# Mutating a minibinder against a Coriobacteriaceae acylphosphatase

The binder covers a surface of Coriobacteriaceae acylphosphatase made up of an N-terminal helix bearing hydrophobic side chains, a glycine-rich loop, the arginine and tryptophan just beyond it, and several nearby aromatic residues. It is a helical minibinder of 88 residues. All structures and binding outcomes here are computed, not measured.

Target sequence: MGFIDRIVSRSSKYGLGDDDRPSKADQRSPVEESLLARLHQASDQSCDTGEAQSEPAQLRLHLRFIGTVQGVGFRWTNQGIANQLNLTGWVRNNSDGSVEMEIQGPPAAIAAHLDAVHAYYRRFNNRIWLDEEQDRTPQTDSKEFEVRY

Starting binder: MTMPELYIKAFEKYAKKQRKRLKKLLKKVKTKKEKEKVVNQTLIDLRGMFVFLMHQIAAEPDAKKKLFKKLYKLYKEAAEEFLKKLND

This is the structural model for those sequences.
């Protein structure tokens, strides 16, 4: 286990600011608002009916973020949050300034991840804008959330 | 090791890895534009790790000004080294 992996695994507190001032991190795209609604609907359906025993509890999403997302620790912050929520996948900087990632896990945990990212960057006034999202087939051997190059 | 040592060593190892990666990438560039792109991407990566570690240090109950200062010095030194590659 490398030094960065040890720091990421210790990061247990994200987005617990008590500052009420407006922040660019409070802004969410219409794409993200629609995704959150879908994630909450999927979570409610899995929990309410007992159908969860026979259905996959996992979703996998491809996400593309724009805004103030490179050079600000975004990849490692996502890794830390994902680890705390037992989510798997990967995150990578693109050459056009965007960050793309894949994230897999229960719908409620993915929604919590998005909320935690926005809450984390509130203090730093970063604009975190989900530009695109797309479903992917969940991977059966998905074990970690890694930072890629 | 102590928490301050962990942050310093994490950055030193990351910067060393980025230096090696930059060296390999620079052997492959054919134009000035490609060279600028490779160096700038490496600097963005370096800044990202620096900012991440600064955020983690700031979240510690006993954040020390000495630790922030040492980390910043290491970041500046690595960034200046990488920037000099634009003039080679």
């Amino acid at each position: 286990m490398g030094f960065i992996d040890r720091i990421v695994s210790r990061s247990s507190k994200y987005g617990l600011g008590d500052d009420d001032r407006p922040s660019k991190a409070d802004q969410r795209s219409p794409v993200e608002e629609s995704l959150l609604a879908r994630l909450h609907q999927a979570s409610d359906q899995s929990c309410d009916t007992g159908e969860a025993q026979s259905e996959p509890a996992q979703l996998r999403l491809h996400l593309r973020f724009i805004g103030t997302v490179q050079g600000v620790g975004f990849r490692w912050t996502n890794q830390g949050i994902a680890n705390q929520l037992n989510l798997t996948g990967w995150v990578r900087n693109n050459s056009d300034g965007s960050v793309e990632m894949e994230i897999q896990g229960p719908p409620a945990a993915i929604a919590a991840h998005l909320d935690a990212v926005h809450a984390y960057y509130r203090r730093f006034n970063n604009r975190i804008w989900l530009d695109e999202e797309q479903d992917r087939t969940p991977q059966t051997d998905s074990k970690e959330f890694e930072v890629r190059y | 090791m102590t928490m301050p040592e962990l942050y310093i060593k994490a950055f030193e190892k990351y910067a060393k890895k980025q230096r090696k990666r930059l060296k390999k990438l620079l052997k492959k560039v054919k134009t000035k534009k490609e060279k600028e792109k490779v160096v700038n991407q490496t600097l963005i990566d370096l800044r990202g790790m620096f900012v991440f570690l600064m955020h983690q240090i700031a979240a510690e109950p006993d954040a020390k000004k000495k630790l922030f200062k040492k980390l910043y010095k290491l970041y500046k030194e690595a960034a200046e080294e990488f920037l000099k590659k634009l003039n080679d």

Each mutant is built on the template, meaning the best design so far. Residues belong to the binder unless marked as the target's.

## Tyrosine in place of Phe52

Phe52, on helix 2, rests against target Ile7, Val8 and Trp76. The predicted effect of tyrosine here is to reduce binding relative to the template. The binder shifts, and Tyr52 meets target Trp76 and Thr77 but loses the two aliphatic partners. The added hydroxyl probably suits this hydrophobic patch poorly.

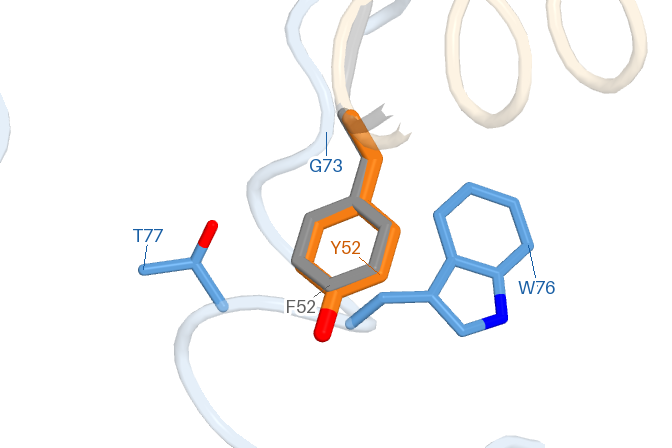
Tyrosine (new, orange) in place of Phe52 (old, gray), with target Gly73, Trp76 and Thr77 in blue. The close-ups each come from a single predicted structure, whose polar contacts are dashed; the text goes by what most predictions agree on, which may be fewer bonds.

## Leucine in place of Val51

Val51, on helix 2, sits against target Val72. Next to the template, the leucine mutant is predicted to bind far worse. The binder moves, and Leu51 only grazes target Ile7, Gly71 and Val72, suggesting that the longer side chain cannot settle against the loop.

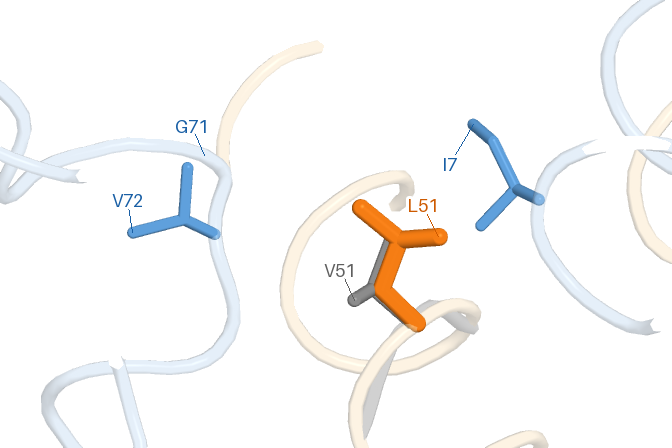
Leucine in place of Val51, with target Ile7, Gly71 and Val72.

## Isoleucine in place of Leu6, glutamate in place of Lys37, asparagine in place of Gly48

Leu6, on helix 1, contacts target Phe3, Arg6 and Ile7. On helix 2, Lys37 brushes target Ser95, and Gly48 skims target Gly71 to Gly73 and Trp76. Together these mutations are predicted to be highly detrimental to binding. No reliable complex emerges. Asn48 may crowd the loop, but its share cannot be separated.

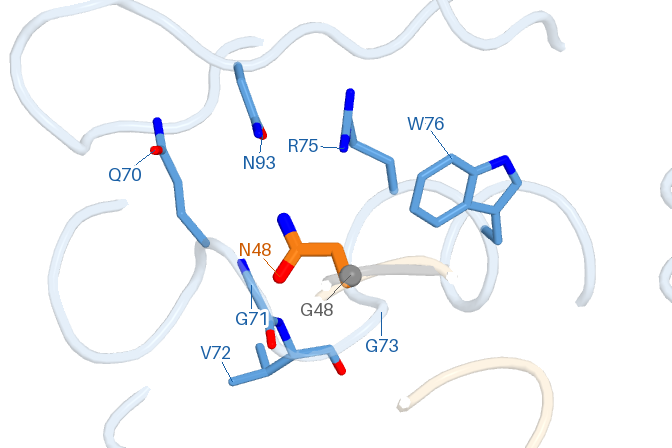
Asparagine in place of Gly48, overlaid on the template's pose near target Gln70 to Gly73, Arg75 and Trp76.

## Glutamate in place of Met1, glutamine in place of Met3, histidine in place of Met49

At the N-terminus, Met1 touches target Phe3 and Met3 target Arg10, while Met49 on helix 2 spans target Ile4 and Trp76. These mutations make the modelled interaction much weaker than the template's. In a shifted pose, His49 contacts and hydrogen-bonds to target Trp76, but Glu1 and Gln3 find no lasting partner. Lost hydrophobic contact is a plausible cause.

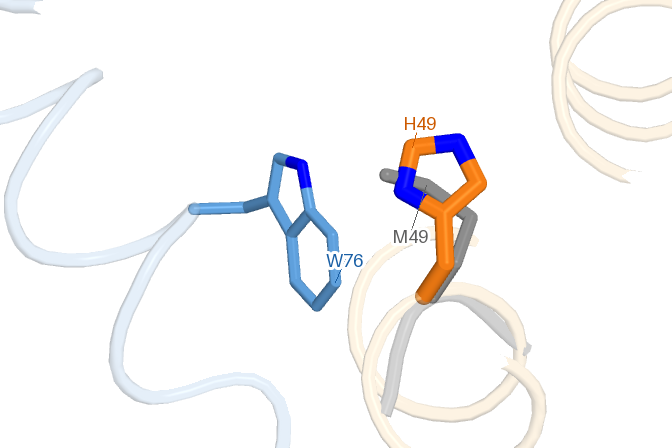
Histidine in place of Met49, with target Trp76.

## Glutamate in place of Met3, alanine in place of Tyr14, leucine in place of Gln56

Met3 touches target Arg10, and Gln56 target Ile7. Tyr14, on helix 1, lies against target Ile4, Trp76 and Tyr149, hydrogen-bonding to the last. The expected effect of the three mutations is to reduce binding. The binder shifts, and none of the new residues holds a contact. Removing the well-connected tyrosine may matter most, though it is not tested alone.

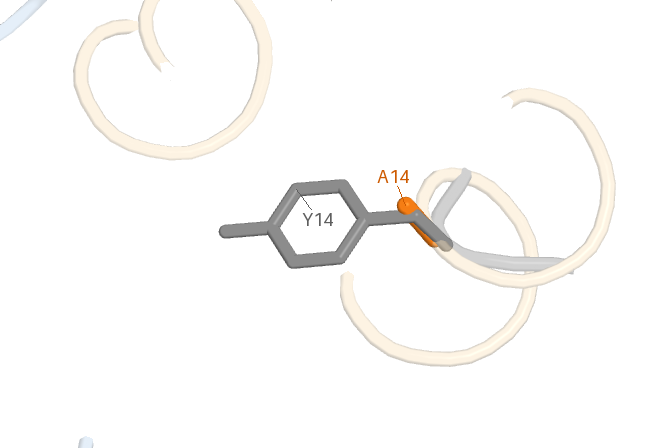
Alanine in place of Tyr14, with no target residue near enough to draw.

## Valine in place of Phe52

The template's Phe52 ring bridges target Ile7, Val8 and Trp76. With valine there, the mutant is predicted to bind far worse. It has no dependable placement on the target. Hydrophobicity alone seems insufficient, perhaps because a short, branched side chain lacks the ring's reach.

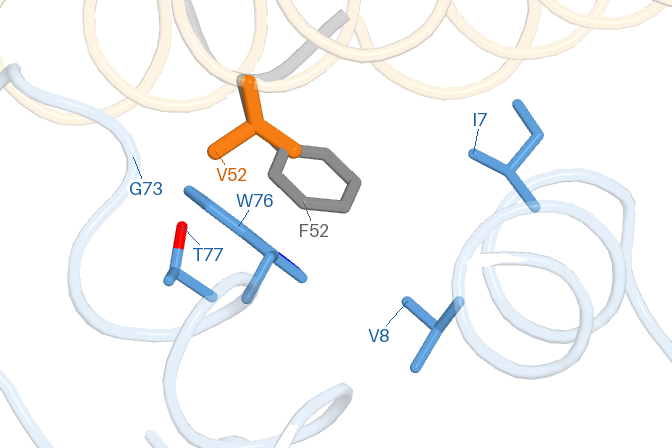
Valine in place of Phe52, overlaid on the template's pose near target Ile7, Val8 and Trp76.

## Tyrosine in place of Leu6, leucine in place of Ile44, glutamate in place of Leu53

Leu6 contacts target Phe3, Arg6 and Ile7. On helix 2, Ile44 meets target Gln70 and Leu53 target Ile7. Applied to the template, this set is predicted to harm binding. The binder shifts, Tyr6 and Glu53 disengage, and Leu44 just brushes target Gln70 and Gly71. More polar side chains probably make poorer partners for target Ile7.

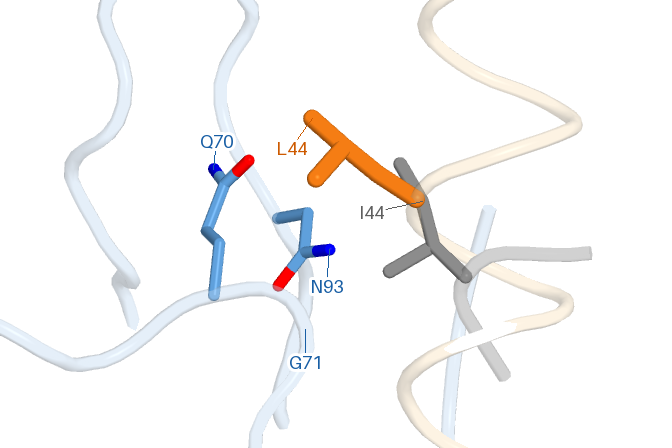
Leucine in place of Ile44, with target Gln70, Gly71 and Asn93.

## Arginine in place of His55

His55, late in helix 2, contacts target Tyr120 and Phe124 and hydrogen-bonds to the tyrosine. Arginine makes the predicted interaction stronger. Arg55 still lies against target Phe124 but now bonds to the backbone of target Val72, which its length and hydrogen-bond donors probably allow. New hydrogen bonds also join Gln41 to target Gln70 and Gln56 to target Tyr14. This mutant becomes the template.

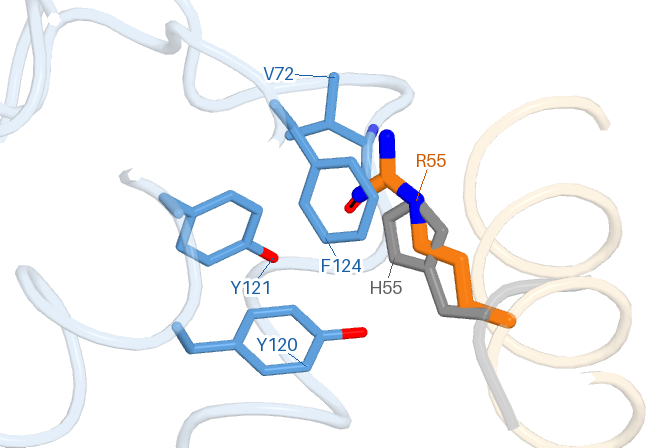
Arginine in place of His55, with target Val72, Tyr120, Tyr121 and Phe124.

## Glycine in place of Met49

Met49 lies across target Ile4 and Trp76. What glycine does to predicted binding is reduce it. Gly49 scarcely reaches target Trp76, and Met1 and Leu6 lose contacts with the target's N-terminal helix. Removing the side chain likely leaves a gap and may also loosen helix 2.

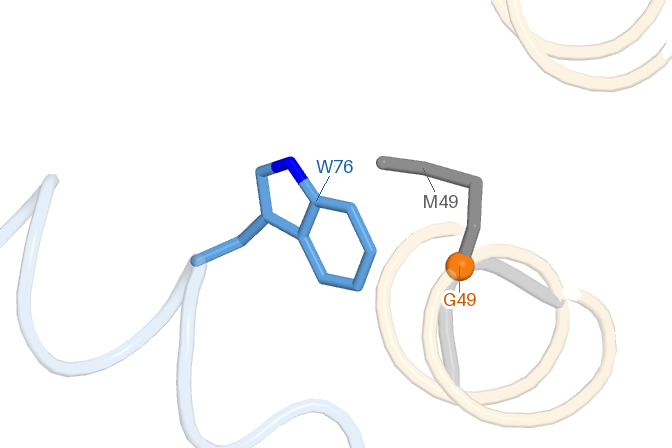
Glycine in place of Met49, with target Trp76.

## Aspartate in place of Gly48, tyrosine in place of Met49, lysine in place of Tyr72

Gly48 shares a backbone hydrogen bond with target Gly73, Met49 contacts target Ile4 and Trp76, and Tyr72 on helix 3 has no regular target partner. Next to the template, this mutant is predicted to bind about equally well.

In a shifted pose, Asp48 hydrogen-bonds to the backbone of target Gly71, Val72 and Gly73 and forms a salt bridge with target Arg75. Tyr49 rests on target Trp76, and Lys72 stays uninvolved. The cost of burying a charge, along with contacts lost by Met1 and Leu6, may cancel the gains. The template is unchanged.

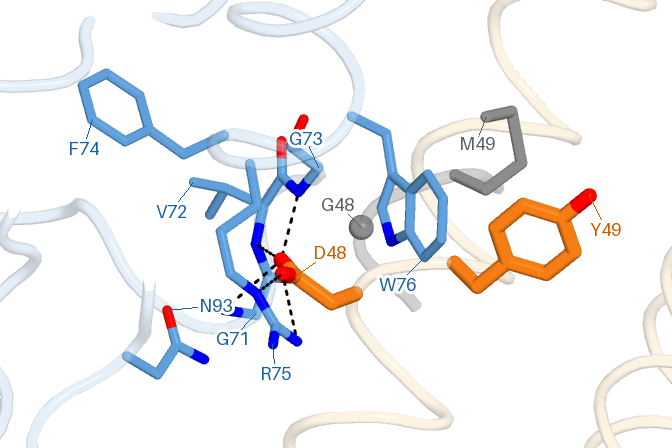
Aspartate in place of Gly48 and tyrosine in place of Met49, with target Gly71 to Trp76 and Asn93.

## Tryptophan in place of Leu6, alanine in place of Gly48, leucine in place of Arg55

Leu6 contacts target Phe3, Arg6 and Ile7, while Gly48 and Arg55 bond to the target backbone at Gly73 and Val72, respectively. The combination is predicted to be severely detrimental to binding. No trustworthy pose results, so the idea that both loop bonds are disrupted remains an inference.

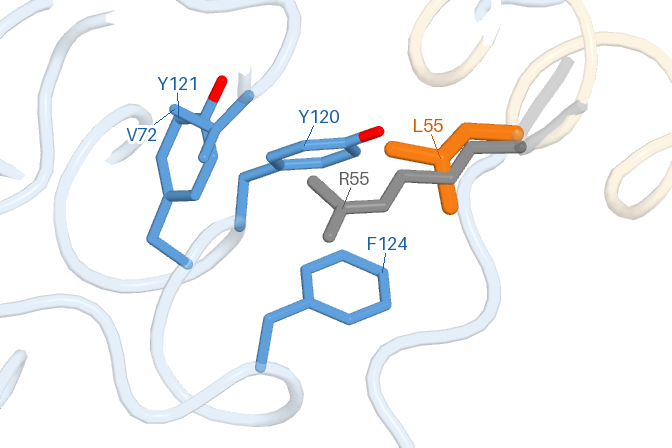
Leucine in place of Arg55, overlaid on the template's pose near target Val72, Tyr120 and Phe124.

## Isoleucine in place of Met3, leucine in place of Arg55, lysine in place of Glu60

Met3 grazes target Arg10, with which Glu60, in the loop after helix 2, forms a salt bridge. Arg55 engages target Val72 and Phe124. These mutations make the computed interaction far weaker. The binder shifts, Ile3 and Lys60 hold no contacts, and Leu55 lies against target Ile7, Tyr120 and Phe124. That packing apparently cannot replace the backbone hydrogen bond and salt bridge.

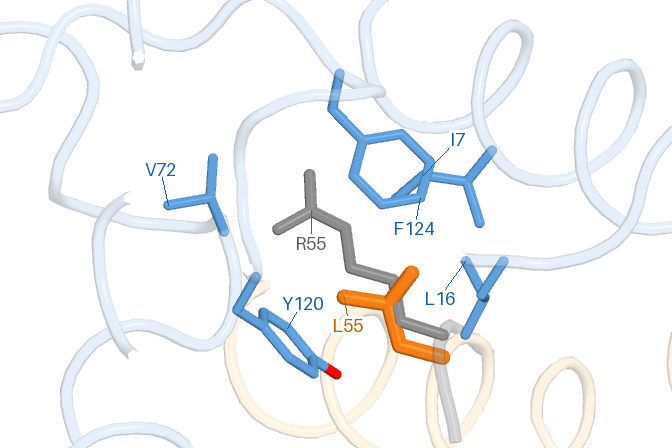
Leucine in place of Arg55, with target Ile7, Val72, Tyr120 and Phe124.

## Tryptophan in place of Glu60

Glu60 pairs with target Arg10. The predicted effect of tryptophan is to reduce binding relative to the template. Trp60 finds no stable partner, and contacts elsewhere are both gained and lost. The missing charge pair is the simplest explanation.

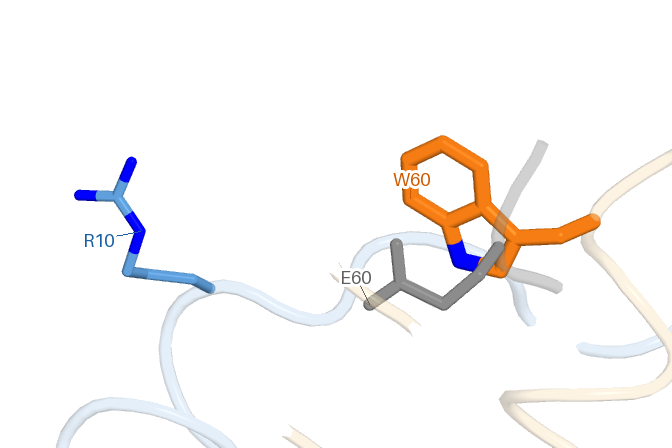
Tryptophan in place of Glu60, with target Arg10.

## Glutamate in place of Met3, glutamine in place of Asp45, threonine in place of Arg47

Met3 brushes target Arg10. On helix 2, Asp45 pairs with target Arg75 and hydrogen-bonds to target Asn93, while Arg47 bonds to the backbone of target Gly71. This mutant is predicted to bind far worse than the template, and its placement is uncertain. Neutralizing Asp45 and shortening Arg47 plausibly remove polar anchors around the loop.

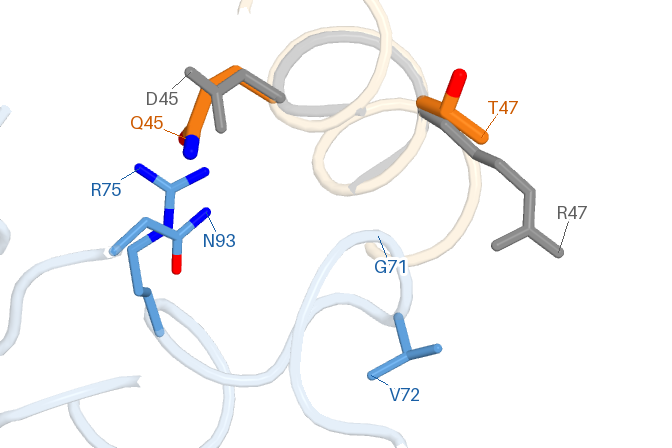
Glutamine in place of Asp45 and threonine in place of Arg47, overlaid on the template's pose near target Gly71, Arg75 and Asn93.

## Phenylalanine in place of Lys17, methionine in place of Gln41, alanine in place of Met54

Lys17 on helix 1 and Met54 on helix 2 have no consistent target contact, while Gln41 hydrogen-bonds to target Gln70. Together the mutations are predicted to benefit binding. Phe17 settles against target Tyr149, Met41 meets target Ser95, and Ala54 stays uninvolved. Binder Tyr14 gains a hydrogen bond to target Tyr149, although some contacts with the target's N-terminal helix lapse. The aromatic pairing may drive the gain, but no mutation is isolated. All three enter the template.

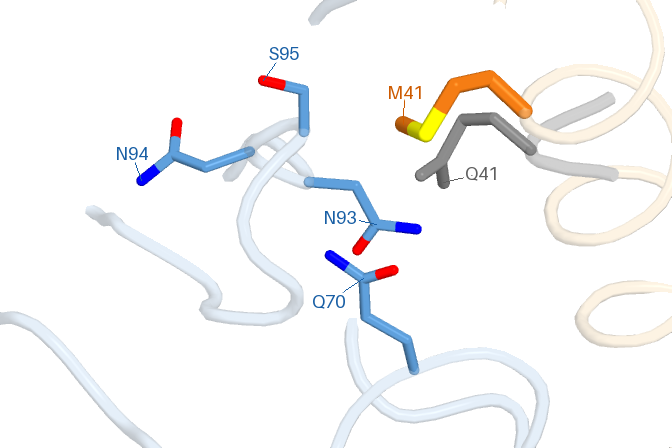
Methionine in place of Gln41, with target Gln70 and Asn93 to Ser95.

## Phenylalanine in place of Leu6, tyrosine in place of Arg21, isoleucine in place of Phe52

Leu6 now contacts target Phe3 and Ile7, Arg21 on helix 1 meets target Tyr149, and Phe52 touches target Val8, Tyr14 and Trp76. These mutations make the predicted interaction much weaker. No convincing complex forms. Given the earlier valine result, losing the Phe52 ring is a likely contributor.

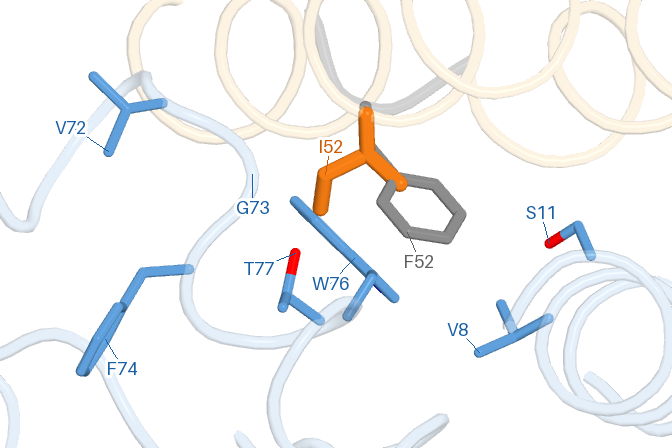
Isoleucine in place of Phe52, overlaid on the template's pose near target Val8, Ser11 and Trp76.

## Alanine in place of Lys9, arginine in place of Gln18, tyrosine in place of Gln56

On helix 1, Lys9 lies against target Phe3 and Gln18 grazes target Tyr149. Gln56 contacts target Ser11. The expected effect of this set is to reduce binding sharply. Ala9 loses its contact, Arg18 remains marginal, and Tyr56 meets target Ile7. Target Tyr149 loses its hydrogen bond to binder Tyr14 but gains one from Arg21 to its backbone. These modest changes do not fully explain so large a drop.

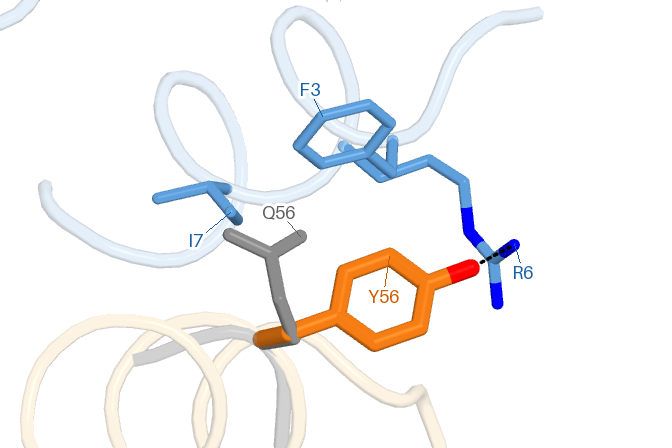
Tyrosine in place of Gln56, with target Phe3, Arg6 and Ile7.

## Glutamine in place of Ala10, threonine in place of Gly48, methionine in place of Phe52

Ala10, on helix 1, touches target Ile7. Gly48 skims target Gly71 to Gly73 and Trp76, and Phe52 contacts target Val8, Tyr14 and Trp76. Next to the template, this mutant is predicted to bind far worse. It yields no reliable pose. Crowding at two small positions and loss of the ring could each contribute.

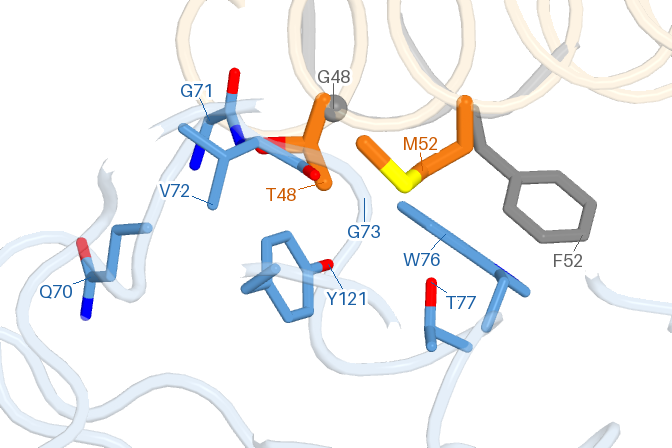
Threonine in place of Gly48 and methionine in place of Phe52, overlaid on the template's pose near target Gln70 to Gly73 and Trp76.

## The resulting design

The best design has phenylalanine in place of Lys17, methionine in place of Gln41, alanine in place of Met54 and arginine in place of His55. It is predicted to bind far better than the starting binder, through a confidently modelled interface.

Final binder: MTMPELYIKAFEKYAKFQRKRLKKLLKKVKTKKEKEKVVNMTLIDLRGMFVFLARQIAAEPDAKKKLFKKLYKLYKEAAEEFLKKLND

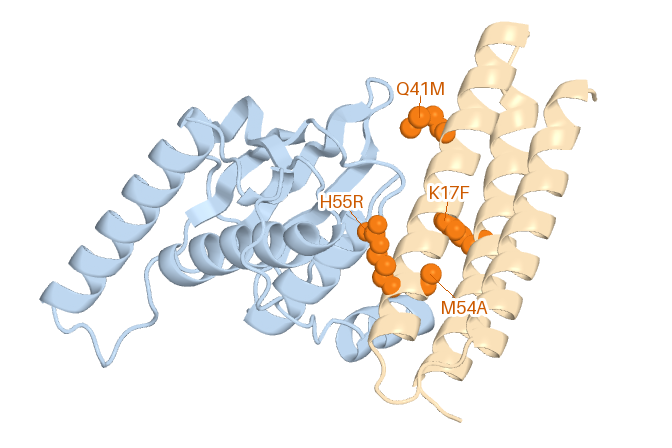
The final complex, with the target pale blue, the binder pale orange and side chains that differ from the start as orange spheres.

## What this target wants from a binder

On helix 2, the predictions favor phenylalanine at position 52 against target Val8 and Trp76, a compact valine at 51 against target Val72, and a substantial hydrophobic side chain at 49 over target Trp76. They prefer arginine to histidine at 55, where it reaches the target loop's backbone. Single mutations support each of these choices. Glutamate also fares better than tryptophan at 60, although its salt bridge is not among the final contacts.

Combined mutations give less certain support to aromatic residues at 14 and 17 around target Tyr149, methionine at 41 near target Ser95, aspartate at 45 opposite target Arg75, and leucine at 6 against target Phe3 and Ile7.

The predictions argue against replacing Phe52, lengthening Val51, removing the side chain at 49, or putting polar groups against the hydrophobic face of the target's N-terminal helix. Glycine is the safest choice at 48, where the only replacement found in a mutant that keeps its predicted binding is aspartate, which bonds to the target loop.